# Reworking a Nanobody Surface Against an MD-2-Related Lipid-Recognition Protein

The target is the MD-2-related lipid-recognition domain-containing protein from Delphacidae.

Target sequence: MNVLQLDSIFKVPVATLFLAALLQLHVTYVNGITNVKSCPKEKTVAEGSVNVSTCEKLPCKLKHGTEVTIEMRFTPEENVTSVSNNIFAYVASIPLPWIGQDGLRVCDKIYNEDGATLANCPLTAGKEYLYKNSFDILRIYPTIPVKVHWALLDQKRKALTCFEMDARITA

Starting nanobody, the first working design: DVQLQESGGGLVQAGGSLRLSCAASGSILSFWTIGWWRQAPGKEREFVARILSGSDIKLADSVKGRFTISIDSAENTLALQMNRLKPEDTAVYYCFAYRRDTYWGQGTQVTVSS

Predicted complex (target, then binder):
């Protein structure tokens, strides 16, 4: 049970603390997971394969004036010659491109399995890669809830990976 | 600063077994990825196995069925159990971890004699 807070004056039963300790051990020792969903009609995102900074809980808070980092592990099914991102936000179910980020070629953001050596393009089918990028939350963004859509597309505009997550832009 | 220290390497006859361990400063479970790579003389470092997010395991095809990767919670270490060793498994084995940055251990020598 990870909802017990510093305001808890009342004692929790020993059995409840034991179960919470077992669940807490599993949850608190797993790092780097953002619990995102696969995009509709796209490839299923592997569990634990996406990490968005400051997004340990959803909805993810995207604070004005801060930099957010994203890391995604993915394995292409076919050889890849170029990779571009496809990033937009749903606002009241209307998709809006993420200005300044959507449509960029991102081969220079792709690393080999070790997370340190640049793979760049081309990418080899069946090999796992790590995408690393960062972006600023601009102060001109409205402070509203959004659903973020983030895909990496190959040269044929086929999704290499695609996730969605609930977020809120905040001041 | 992250430090990784391997142990358990040595000389073993073909068909034998070894168990490698990797200790980290701080909690081993705090890393997004932790695993093993190896480098044979004159070759590039190659992937062996890793655990992603504490539970998702990937093994190189060359070691599937023979090697097992695990976290030993009691010892706070990453382990690599290597069974049915072959001379081509001879290499320096490196522990690696990833959490925003990549960290490597110093390596431990495994030598498999025929």
């Amino acid at each position: 049970m990870n909802v017990l807070q510093l305001d808890s004056i009342f004692k929790v039963p020993v059995a409840t603390l034991f179960l919470a300790a077992l669940l807490q051990l599993h949850v608190t020792y797993v790092n780097g997971i953002t619990n995102v969903k696969s995009c509709p009609k796209e490839k299923t995102v592997a569990e634990g394969s996406v990490n968005v900074s400051t997004c340990e809980k959803l909805p993810c808070k995207l604070k004005h004036g801060t930099e957010v980092t994203i890391e995604m592990r993915f394995t292409p099914e076919e050889n890849v010659t170029s990779v571009s991102n496809n990033i937009f936000a749903y606002v009241a179910s209307i998709p809006l491109p993420w200005i300044g980020q959507d449509g960029l070629r991102v081969c220079d953001k792709i690393y080999n399995e070790d997370g340190a050596t640049l793979a760049n393009c081309p990418l080899t089918a069946g090999k796992e890669y790590l995408y690393k990028n960062s972006f600023d939350i601009l102060r001109i963004y409205p402070t509203i809830p959004v659903k973020v859509h983030w895909a990496l597309l190959d040269q044929k505009r086929k999704a290499l990976t695609c996730f969605e997550m609930d977020a809120r832009i905040t001041a | 600063d992250v430090q990784l220290q391997e142990s358990g390497g040595g000389l073993v006859q073909a068909g034998g077994s070894l168990r490698l361990s990797c200790a980290a400063s701080g909690s081993i479970l705090s890393f997004w990825t932790i695993g093993w790579w190896r480098q044979a003389p004159g070759k590039e470092r190659e992937f062996v196995a890793r655990i992603l997010s504490g539970s998702d395991i990937k093994l190189a095809d060359s070691v599937k069925g023979r090697f097992t990767i695990s976290i030993d919670s009691a010892e706070n270490t990453l382990a690599l159990q290597m069974n049915r060793l072959k001379p081509e498994d001879t290499a320096v084995y490196y522990c690696f971890a990833y959490r925003r940055d990549t960290y490597w251990g110093q390596g431990t020598q495994v030598t498999v004699s025929s």

Both the structures and the binding effects described here were computed from structure-based predictions; none was measured. Residues are numbered sequentially along each chain as shown.

## 1. Tryptophan 32 to valine, serine 53 to glycine, threonine 102 to serine

These three replacements together were predicted to yield a binder that, compared to the working design, gripped the target far less firmly. In the working design, the binder's Trp32, in CDR1, lay against the target's Gly32, Ser49, Val50, Asn51, Glu71, Arg73 and Leu130, and its side chain hydrogen-bonded to the backbone of Gly32 and Gly48. Ser53, in CDR2, packed on the target's Ile33 and Gly48 and hydrogen-bonded to the backbone of Gly48. Thr102, in CDR3, hydrogen-bonded to the backbone of Asp114. The variant could not be placed reliably on the target, so its new contacts cannot be read. A likely reason is that valine is smaller than tryptophan and has neither its aromatic ring nor its hydrogen-bonding group, but the three effects cannot be separated. The starting nanobody remained the working design.

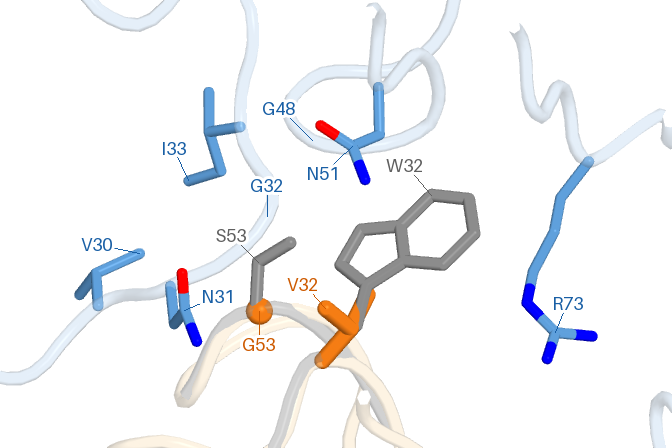
Tryptophan 32 to valine and serine 53 to glycine, laid onto the earlier design's pose, with the old side chains in gray, the new ones in orange and target residues including Ile33, Gly48, Asn51 and Arg73 in blue. Only one of the repeated predictions is pictured each time, with dashes for its possible hydrogen bonds; the text goes by what most predictions agree on, which may be fewer bonds.

## 2. Leucine 29 to serine, tryptophan 32 to isoleucine, threonine 102 to serine

The triple mutant was expected to bind the target far less avidly than the working design. The binder's Leu29, in CDR1, had made only slight contact with the target's Asn31, so little was at stake there. Trp32 and Thr102 held the contacts described in step 1. Once more the prediction offered no dependable placement. Isoleucine is greasy, but it lacks an aromatic ring and cannot hydrogen-bond through its side chain, which may be why it did not stand in for tryptophan. Serine 102 keeps a hydroxyl group, so its part in the result is unclear. None of the replacements was carried forward.

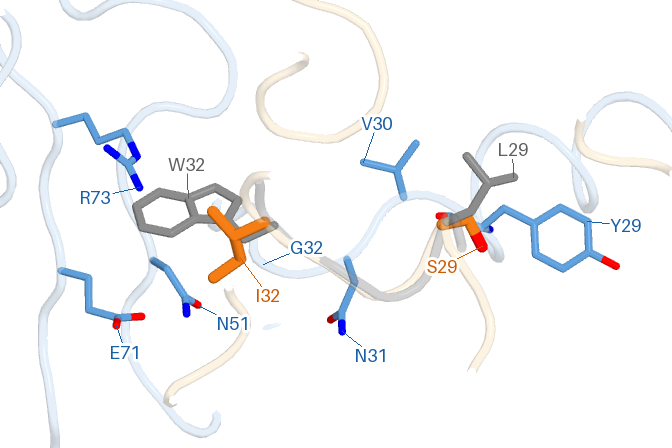
Tryptophan 32 to isoleucine and leucine 29 to serine, laid onto the earlier design's pose, near target residues including Asn31, Asn51, Glu71 and Arg73.

## 3. Leucine 52 to phenylalanine, threonine 102 to aspartate

For this pair, relative to the working design, predicted binding deteriorated greatly. Leu52, in the binder's CDR2, had packed on the target's Arg73, while Thr102 had hydrogen-bonded to the backbone of Asp114. No trustworthy pose emerged for the variant. One plausible cause is charge: aspartate 102 would put a negative group close to the target's own negatively charged Asp114. Phenylalanine 52 is also bulkier than leucine, and the pair was not tested apart. The working design was unchanged.

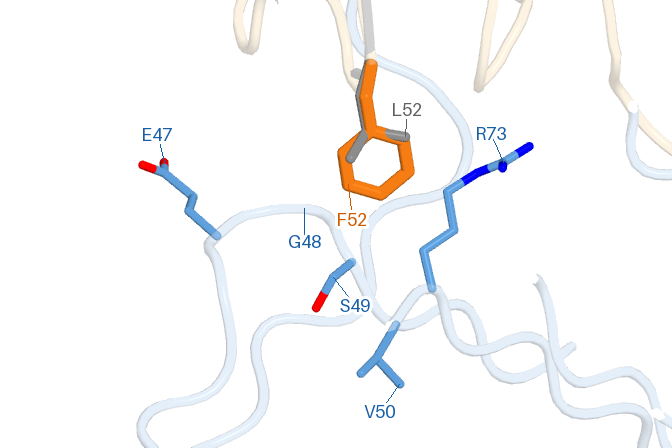
Leucine 52 to phenylalanine, laid onto the earlier design's pose, near target residues including Gly48, Ser49 and Arg73.

## 4. Serine 55 to arginine, phenylalanine 96 to leucine

This pair was predicted to improve binding, by a clear margin. Ser55, in the binder's CDR2, had made no steady contact with the target. Arginine 55 packed on the target's Glu47 and formed a salt bridge with it. In CDR3, Phe96 had only brushed the target's Glu113, whereas leucine 96 packed on Asp114. Nearby, the binder's Thr33 now also packed on the target's Arg73, and Trp104 on Asp114. The opposite charges of arginine and glutamate offer a natural explanation, though leucine 96 may have contributed too. Both replacements were carried forward into a new working design.

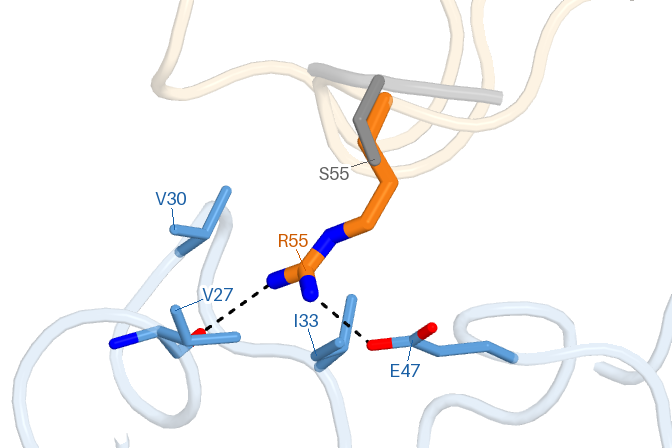
Serine 55 to arginine, near the target's Val27, Val30, Ile33 and Glu47.

## 5. Leucine 29 to histidine, leucine 96 to tryptophan, threonine 102 to glutamine

The three replacements were predicted to yield a binder that gripped the target far less firmly than the new working design. There, Leu29 still touched the target's Asn31 only lightly, Leu96 packed on Asp114, and Thr102 packed on Ala116 as well as hydrogen-bonding to the backbone of Asp114. The altered binder found no settled position. Tryptophan is much larger than leucine and glutamine is longer than threonine, so crowding in CDR3 is a reasonable suspicion, but no contacts are available to confirm it. All three positions kept their earlier residues.

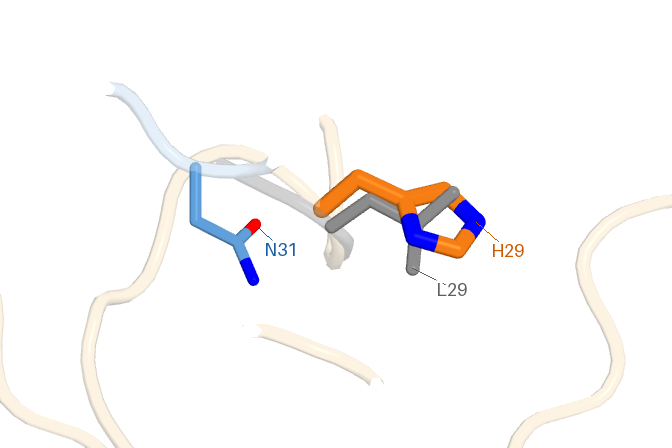
Leucine 29 to histidine, laid onto the earlier design's pose, near the target's Asn31.

## 6. Arginine 50 to phenylalanine, leucine 52 to alanine, serine 53 to aspartate

This mutant was expected to bind the target far less avidly than the working design. All three positions lie in the binder's CDR2. Arg50 had formed a salt bridge with the target's Glu128, and Leu52 had packed on Gly48, Ser49 and Arg73. Ser53 had packed on Ile33 and Gly48, its backbone hydrogen-bonding to Asn31 and its side chain to the backbone of Gly48. The variant's pose was too uncertain to interpret. Phenylalanine carries no charge to pair with Glu128, which probably contributed, although the other two changes may have done as much. The working design stood.

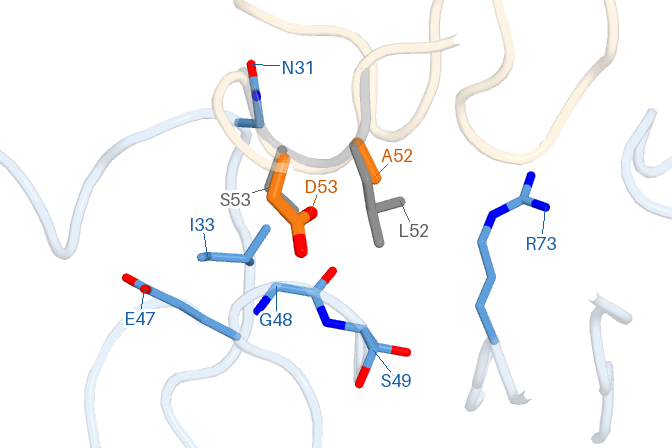
Serine 53 to aspartate and leucine 52 to alanine, laid onto the earlier design's pose, near target residues including Asn31, Ile33, Gly48 and Arg73.

## 7. Threonine 33 to tryptophan, arginine 50 to asparagine

With this pair in place, predicted binding deteriorated greatly relative to the working design. The binder's Thr33, in CDR1, had hydrogen-bonded to the target's Arg73 and packed on it; Arg50 had held its salt bridge with Glu128. The model could not position the variant with any assurance. Asparagine is polar but uncharged, so it cannot replace that salt bridge, and tryptophan is far larger than threonine. Either change could have been responsible. Neither was kept.

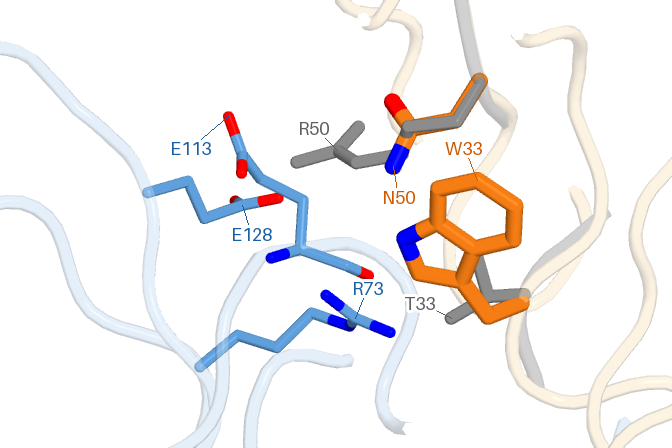
Threonine 33 to tryptophan and arginine 50 to asparagine, laid onto the earlier design's pose, near the target's Arg73, Glu113 and Glu128.

## 8. Tryptophan 32 to leucine, glycine 54 to isoleucine, lysine 58 to leucine

These replacements were predicted to weaken binding severely. Here the binder settled in a different pose, so old and new contacts do not correspond one to one. Trp32 had covered the target's Ser49, Val50, Asn51, Glu71, Met72, Arg73 and Leu130 and hydrogen-bonded to the backbone of Gly48; leucine 32 packed only on Thr69, Glu71 and Lys132. Gly54, in CDR2, had barely met Val30 and Asn31, while isoleucine 54 packed on Ser49, Val50, Asn51 and Arg73. Lys58, also in CDR2, had packed on Glu128; leucine 58 packed on Glu113. The smaller, non-aromatic leucine 32 may have been a poor anchor, but the shared outcome belongs to all three changes. The working design was retained.

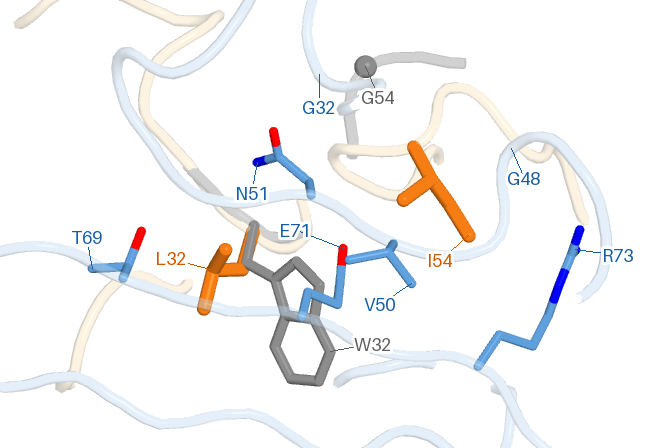
Tryptophan 32 to leucine and glycine 54 to isoleucine, with the old binder laid onto the new pose, near target residues including Val50, Asn51, Glu71 and Arg73.

## 9. Serine 53 to phenylalanine, aspartate 56 to asparagine, leucine 96 to tyrosine

Compared to the working design, this triple replacement was predicted to yield a binder with a far weaker grip on the target. Ser53 had sat against the target's Ile33 and Gly48 with its hydrogen bonds to Asn31 and Gly48. Asp56, in CDR2, had only grazed Glu47, and Leu96 had packed on Asp114. No convincing pose was obtained. Phenylalanine is much bulkier than serine and has no hydroxyl group, a likely handicap at a spot where a small polar side chain had fitted. The other changes leave that inference unproven, and none was adopted.

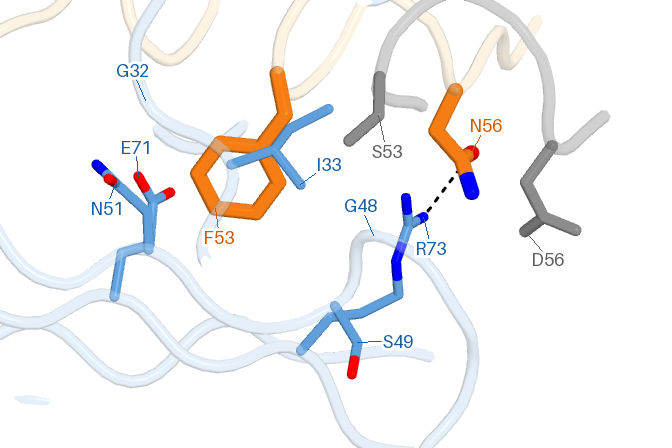
Serine 53 to phenylalanine and aspartate 56 to asparagine, near target residues including Ile33, Gly48, Asn51 and Arg73.

## 10. Serine 30 to leucine, phenylalanine 31 to tyrosine, arginine 50 to lysine

The mutant was expected to bind the target far less avidly than the working design. In the binder's CDR1, Ser30 had made faint contact with the target's Asn31, and Phe31 had made no steady contact at all. Arg50 had formed its salt bridge with Glu128. The variant's position could not be predicted with confidence. Lysine keeps arginine's positive charge, so loss of charge does not explain this result, and the contacts do not show which replacement mattered. The previous residues stayed in place.

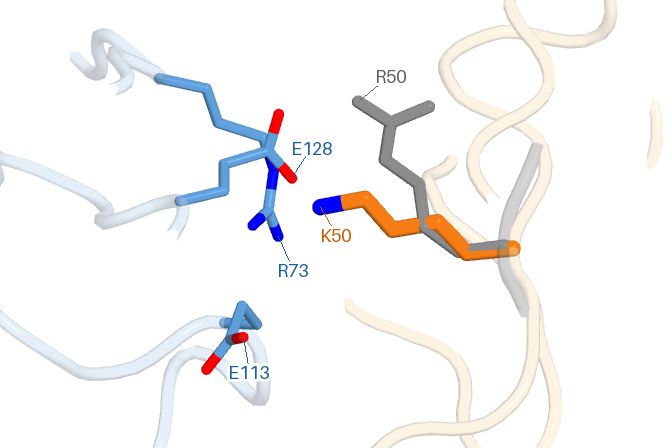
Arginine 50 to lysine, laid onto the earlier design's pose, near the target's Arg73, Glu113 and Glu128.

## 11. Phenylalanine 31 to histidine, serine 53 to tyrosine

Relative to the working design, predicted binding deteriorated greatly with this pair. Phe31 had no steady partner on the target, whereas Ser53 had its packing and hydrogen bonds around Asn31, Ile33 and Gly48. The new binder could not be docked in a credible position. Tyrosine does carry a hydroxyl group, but on a large aromatic side chain, so its size is the likelier problem if position 53 was the cause. The working design went forward unaltered.

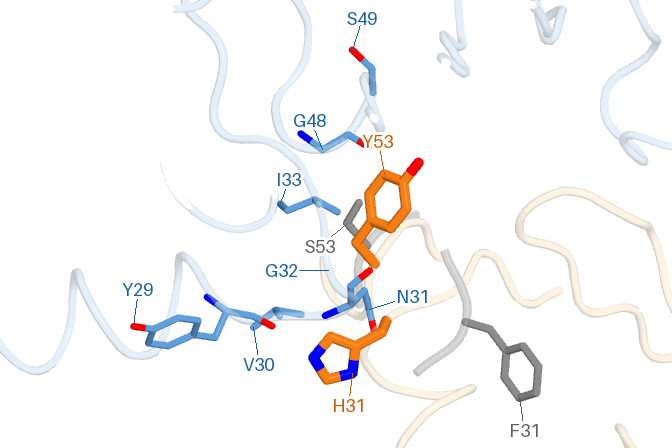
Serine 53 to tyrosine and phenylalanine 31 to histidine, laid onto the earlier design's pose, near target residues including Asn31, Ile33 and Gly48.

## 12. Phenylalanine 31 to arginine, arginine 50 to glutamate

This pair was predicted to weaken binding severely. Arg50 had paired with the target's Glu128, while Phe31 had lacked a steady contact. No dependable arrangement of the variant was found. Glutamate 50 reverses the charge at that position and would face the negative Glu128, so repulsion is a sensible inference, though arginine 31 changed at the same time. Both replacements were set aside.

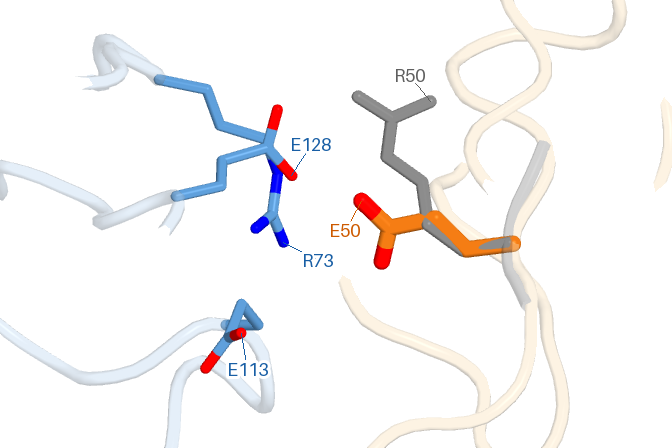
Arginine 50 to glutamate, laid onto the earlier design's pose, near the target's Arg73, Glu113 and Glu128.

## 13. Leucine 29 to threonine, lysine 58 to arginine, arginine 99 to asparagine

Together these replacements were predicted to yield a binder that gripped the target clearly more firmly than the working design. Lys58 had packed on the target's Glu128; arginine 58 kept that packing and added a salt bridge with Glu113. Threonine 29 made only slight contacts with the target's Tyr29, Val30 and Asn31, where leucine had brushed Asn31 alone. In CDR3, Arg99 had no steady contact, and asparagine 99 just touched Asn51. The added salt bridge is the most substantial visible change, so it probably helped, but the three were not tested singly. All three were carried forward.

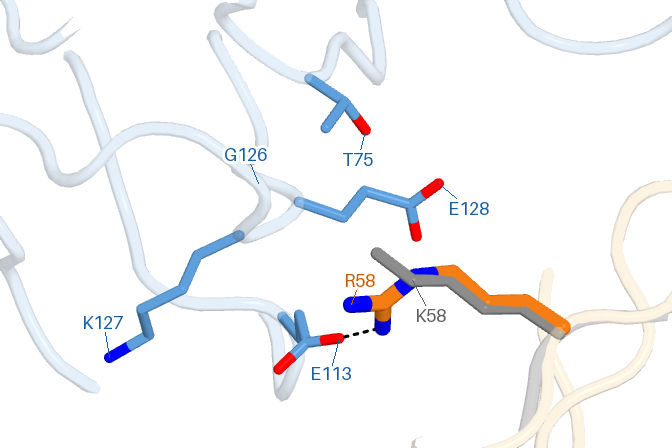
Lysine 58 to arginine, near target residues including Glu113, Lys127 and Glu128.

## 14. Threonine 33 to isoleucine, glycine 54 to arginine, leucine 96 to phenylalanine

This mutant was expected to bind the target far less avidly than the updated working design. Isoleucine 33 still packed on the target's Arg73 but lost threonine's hydrogen bond to it, as expected of a side chain with no polar group. Arginine 54 packed on Val30, where glycine had no steady contact, and phenylalanine 96 still packed on Asp114. Elsewhere, the binder's Trp32 gained packing on Ile33, while Thr102 lost its packing on Ala116 and Trp104 its packing on Asp114. These modest losses do not fully account for so large a drop. The working design was kept.

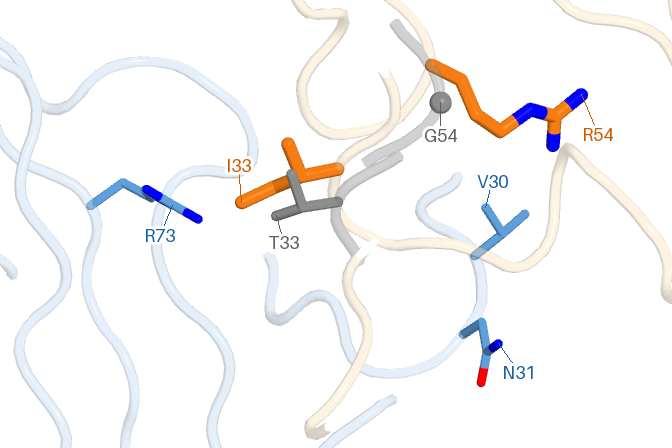
Threonine 33 to isoleucine and glycine 54 to arginine, near the target's Val30, Asn31 and Arg73.

## 15. Aspartate 56 to asparagine, tyrosine 98 to phenylalanine

For this pair, predicted binding deteriorated greatly relative to the working design, and the binder adopted a different pose. Tyr98, in CDR3, had hydrogen-bonded to the target's Glu71 and packed on Glu71, Gly115, Leu130 and Lys132. Phenylalanine 98 packed instead on Tyr111 and Ala116. Asp56 had barely reached Glu47, whereas asparagine 56 packed on Arg73. Phenylalanine differs from tyrosine only in lacking the hydroxyl group, so the lost hydrogen bond may have loosened this anchor. Asparagine 56 could also have played a part. Neither change was retained.

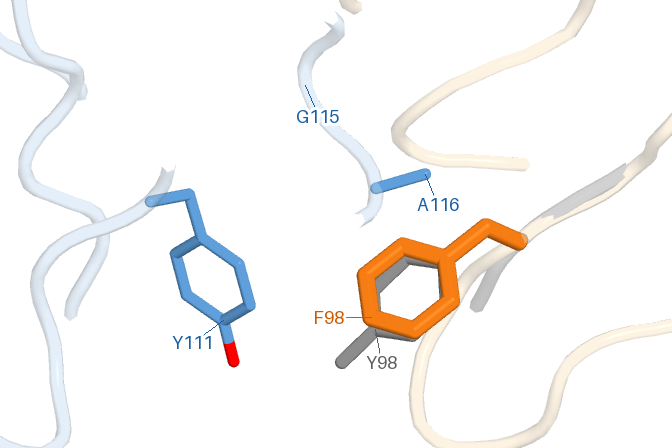
Tyrosine 98 to phenylalanine, with the old binder laid onto the new pose, near the target's Tyr111, Gly115 and Ala116.

## 16. Threonine 33 to glutamine, arginine 100 to glutamine

The two replacements were predicted to weaken binding severely. Thr33 had hydrogen-bonded to and packed on the target's Arg73. Arg100, in CDR3, had made only light contacts with Thr69, Glu71 and Lys132. The prediction gave no firm placement for the variant. Glutamine is polar like threonine but longer, so a poorer fit beside Arg73 is possible; the contacts cannot settle the matter. Both positions reverted to their earlier residues.

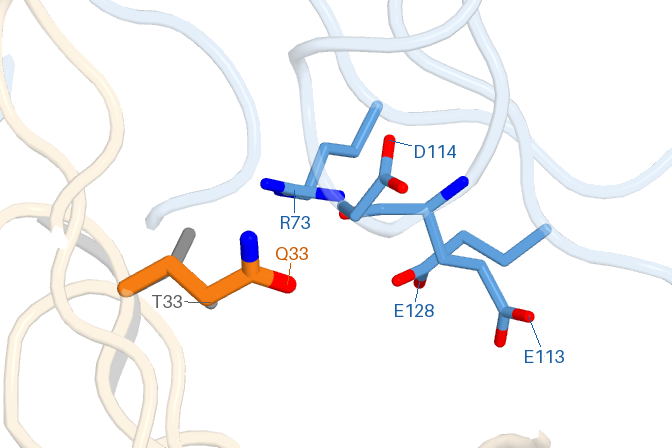
Threonine 33 to glutamine, laid onto the earlier design's pose, near the target's Arg73, Glu113, Asp114 and Glu128.

## 17. Threonine 29 to tryptophan, leucine 96 to threonine

This pair was predicted to yield a binder that gripped the target less firmly than the working design, a plain loss rather than a severe one. Tryptophan 29 scarcely touched the target's Thr28, giving up threonine's light contacts with Tyr29, Val30 and Asn31. Threonine 96 made no steady contact, where leucine had packed on Asp114. The binder's Arg100 did gain a hydrogen bond to Thr69, evidently without making up the difference. Threonine is smaller and less greasy than leucine, which may explain the lost packing. Neither replacement was adopted.

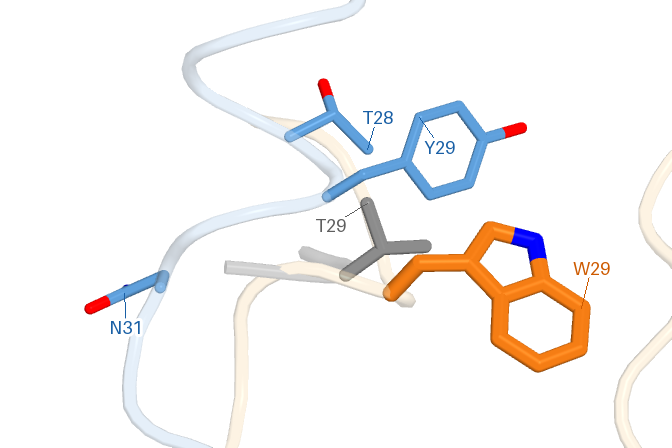
Threonine 29 to tryptophan, near the target's Thr28, Tyr29 and Asn31.

## The final design

The working design from step 13 was the overall best, and its predicted binding was far better than that of the starting nanobody. It carries threonine 29, arginine 55, arginine 58, leucine 96 and asparagine 99. Its modelled interface deserves moderate confidence.

Final sequence: DVQLQESGGGLVQAGGSLRLSCAASGSITSFWTIGWWRQAPGKEREFVARILSGRDIRLADSVKGRFTISIDSAENTLALQMNRLKPEDTAVYYCLAYNRDTYWGQGTQVTVSS

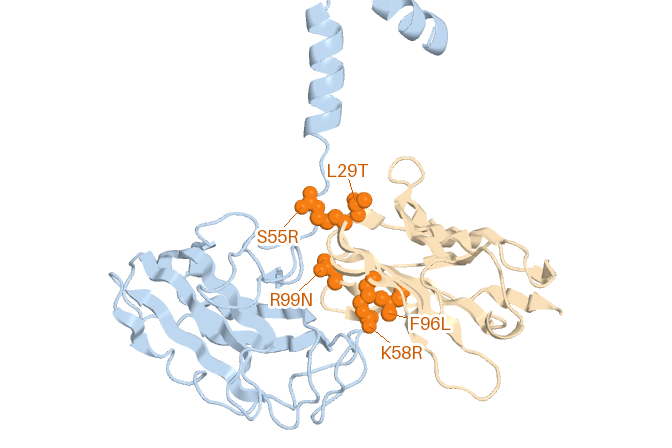
The whole final complex, with the target in pale blue, the binder in pale orange and the side chains that differ from the start shown as orange spheres.

## What this target wants from a binder

The predictions favor a large aromatic anchor at position 32. Tryptophan covers the target's surface from Ser49 to Arg73 and reaches Leu130, and valine, isoleucine and leucine all appeared in much weaker combinations. Tyrosine 98 is the second anchor, where both the ring and the hydroxyl group seem worth keeping.

Around these anchors, the target's acidic residues favor positive charge: arginine 50 opposite Glu128, arginine 55 opposite Glu47, and arginine 58 opposite Glu113 and Glu128. At position 50, phenylalanine, asparagine, glutamate and even lysine all came with large predicted losses, so arginine is the safest choice, though every one was tested in company.

Small polar residues suit positions 33 and 53, beside Arg73 and Gly48 respectively. Bulky replacements fared badly at both, as did isoleucine and glutamine at 33 and glycine and aspartate at 53. Leucine is favored at 52 and 96, and threonine at 102, where it meets the backbone of Asp114. The evidence at 102 is less direct, because its replacements always accompanied others.

What the predictions advise against is shrinking the aromatic anchors, placing negative charge opposite Glu128 or Asp114, and crowding the small residues of CDR2. Since most replacements were made in groups, testing them one at a time would be the surest way to sharpen these lessons.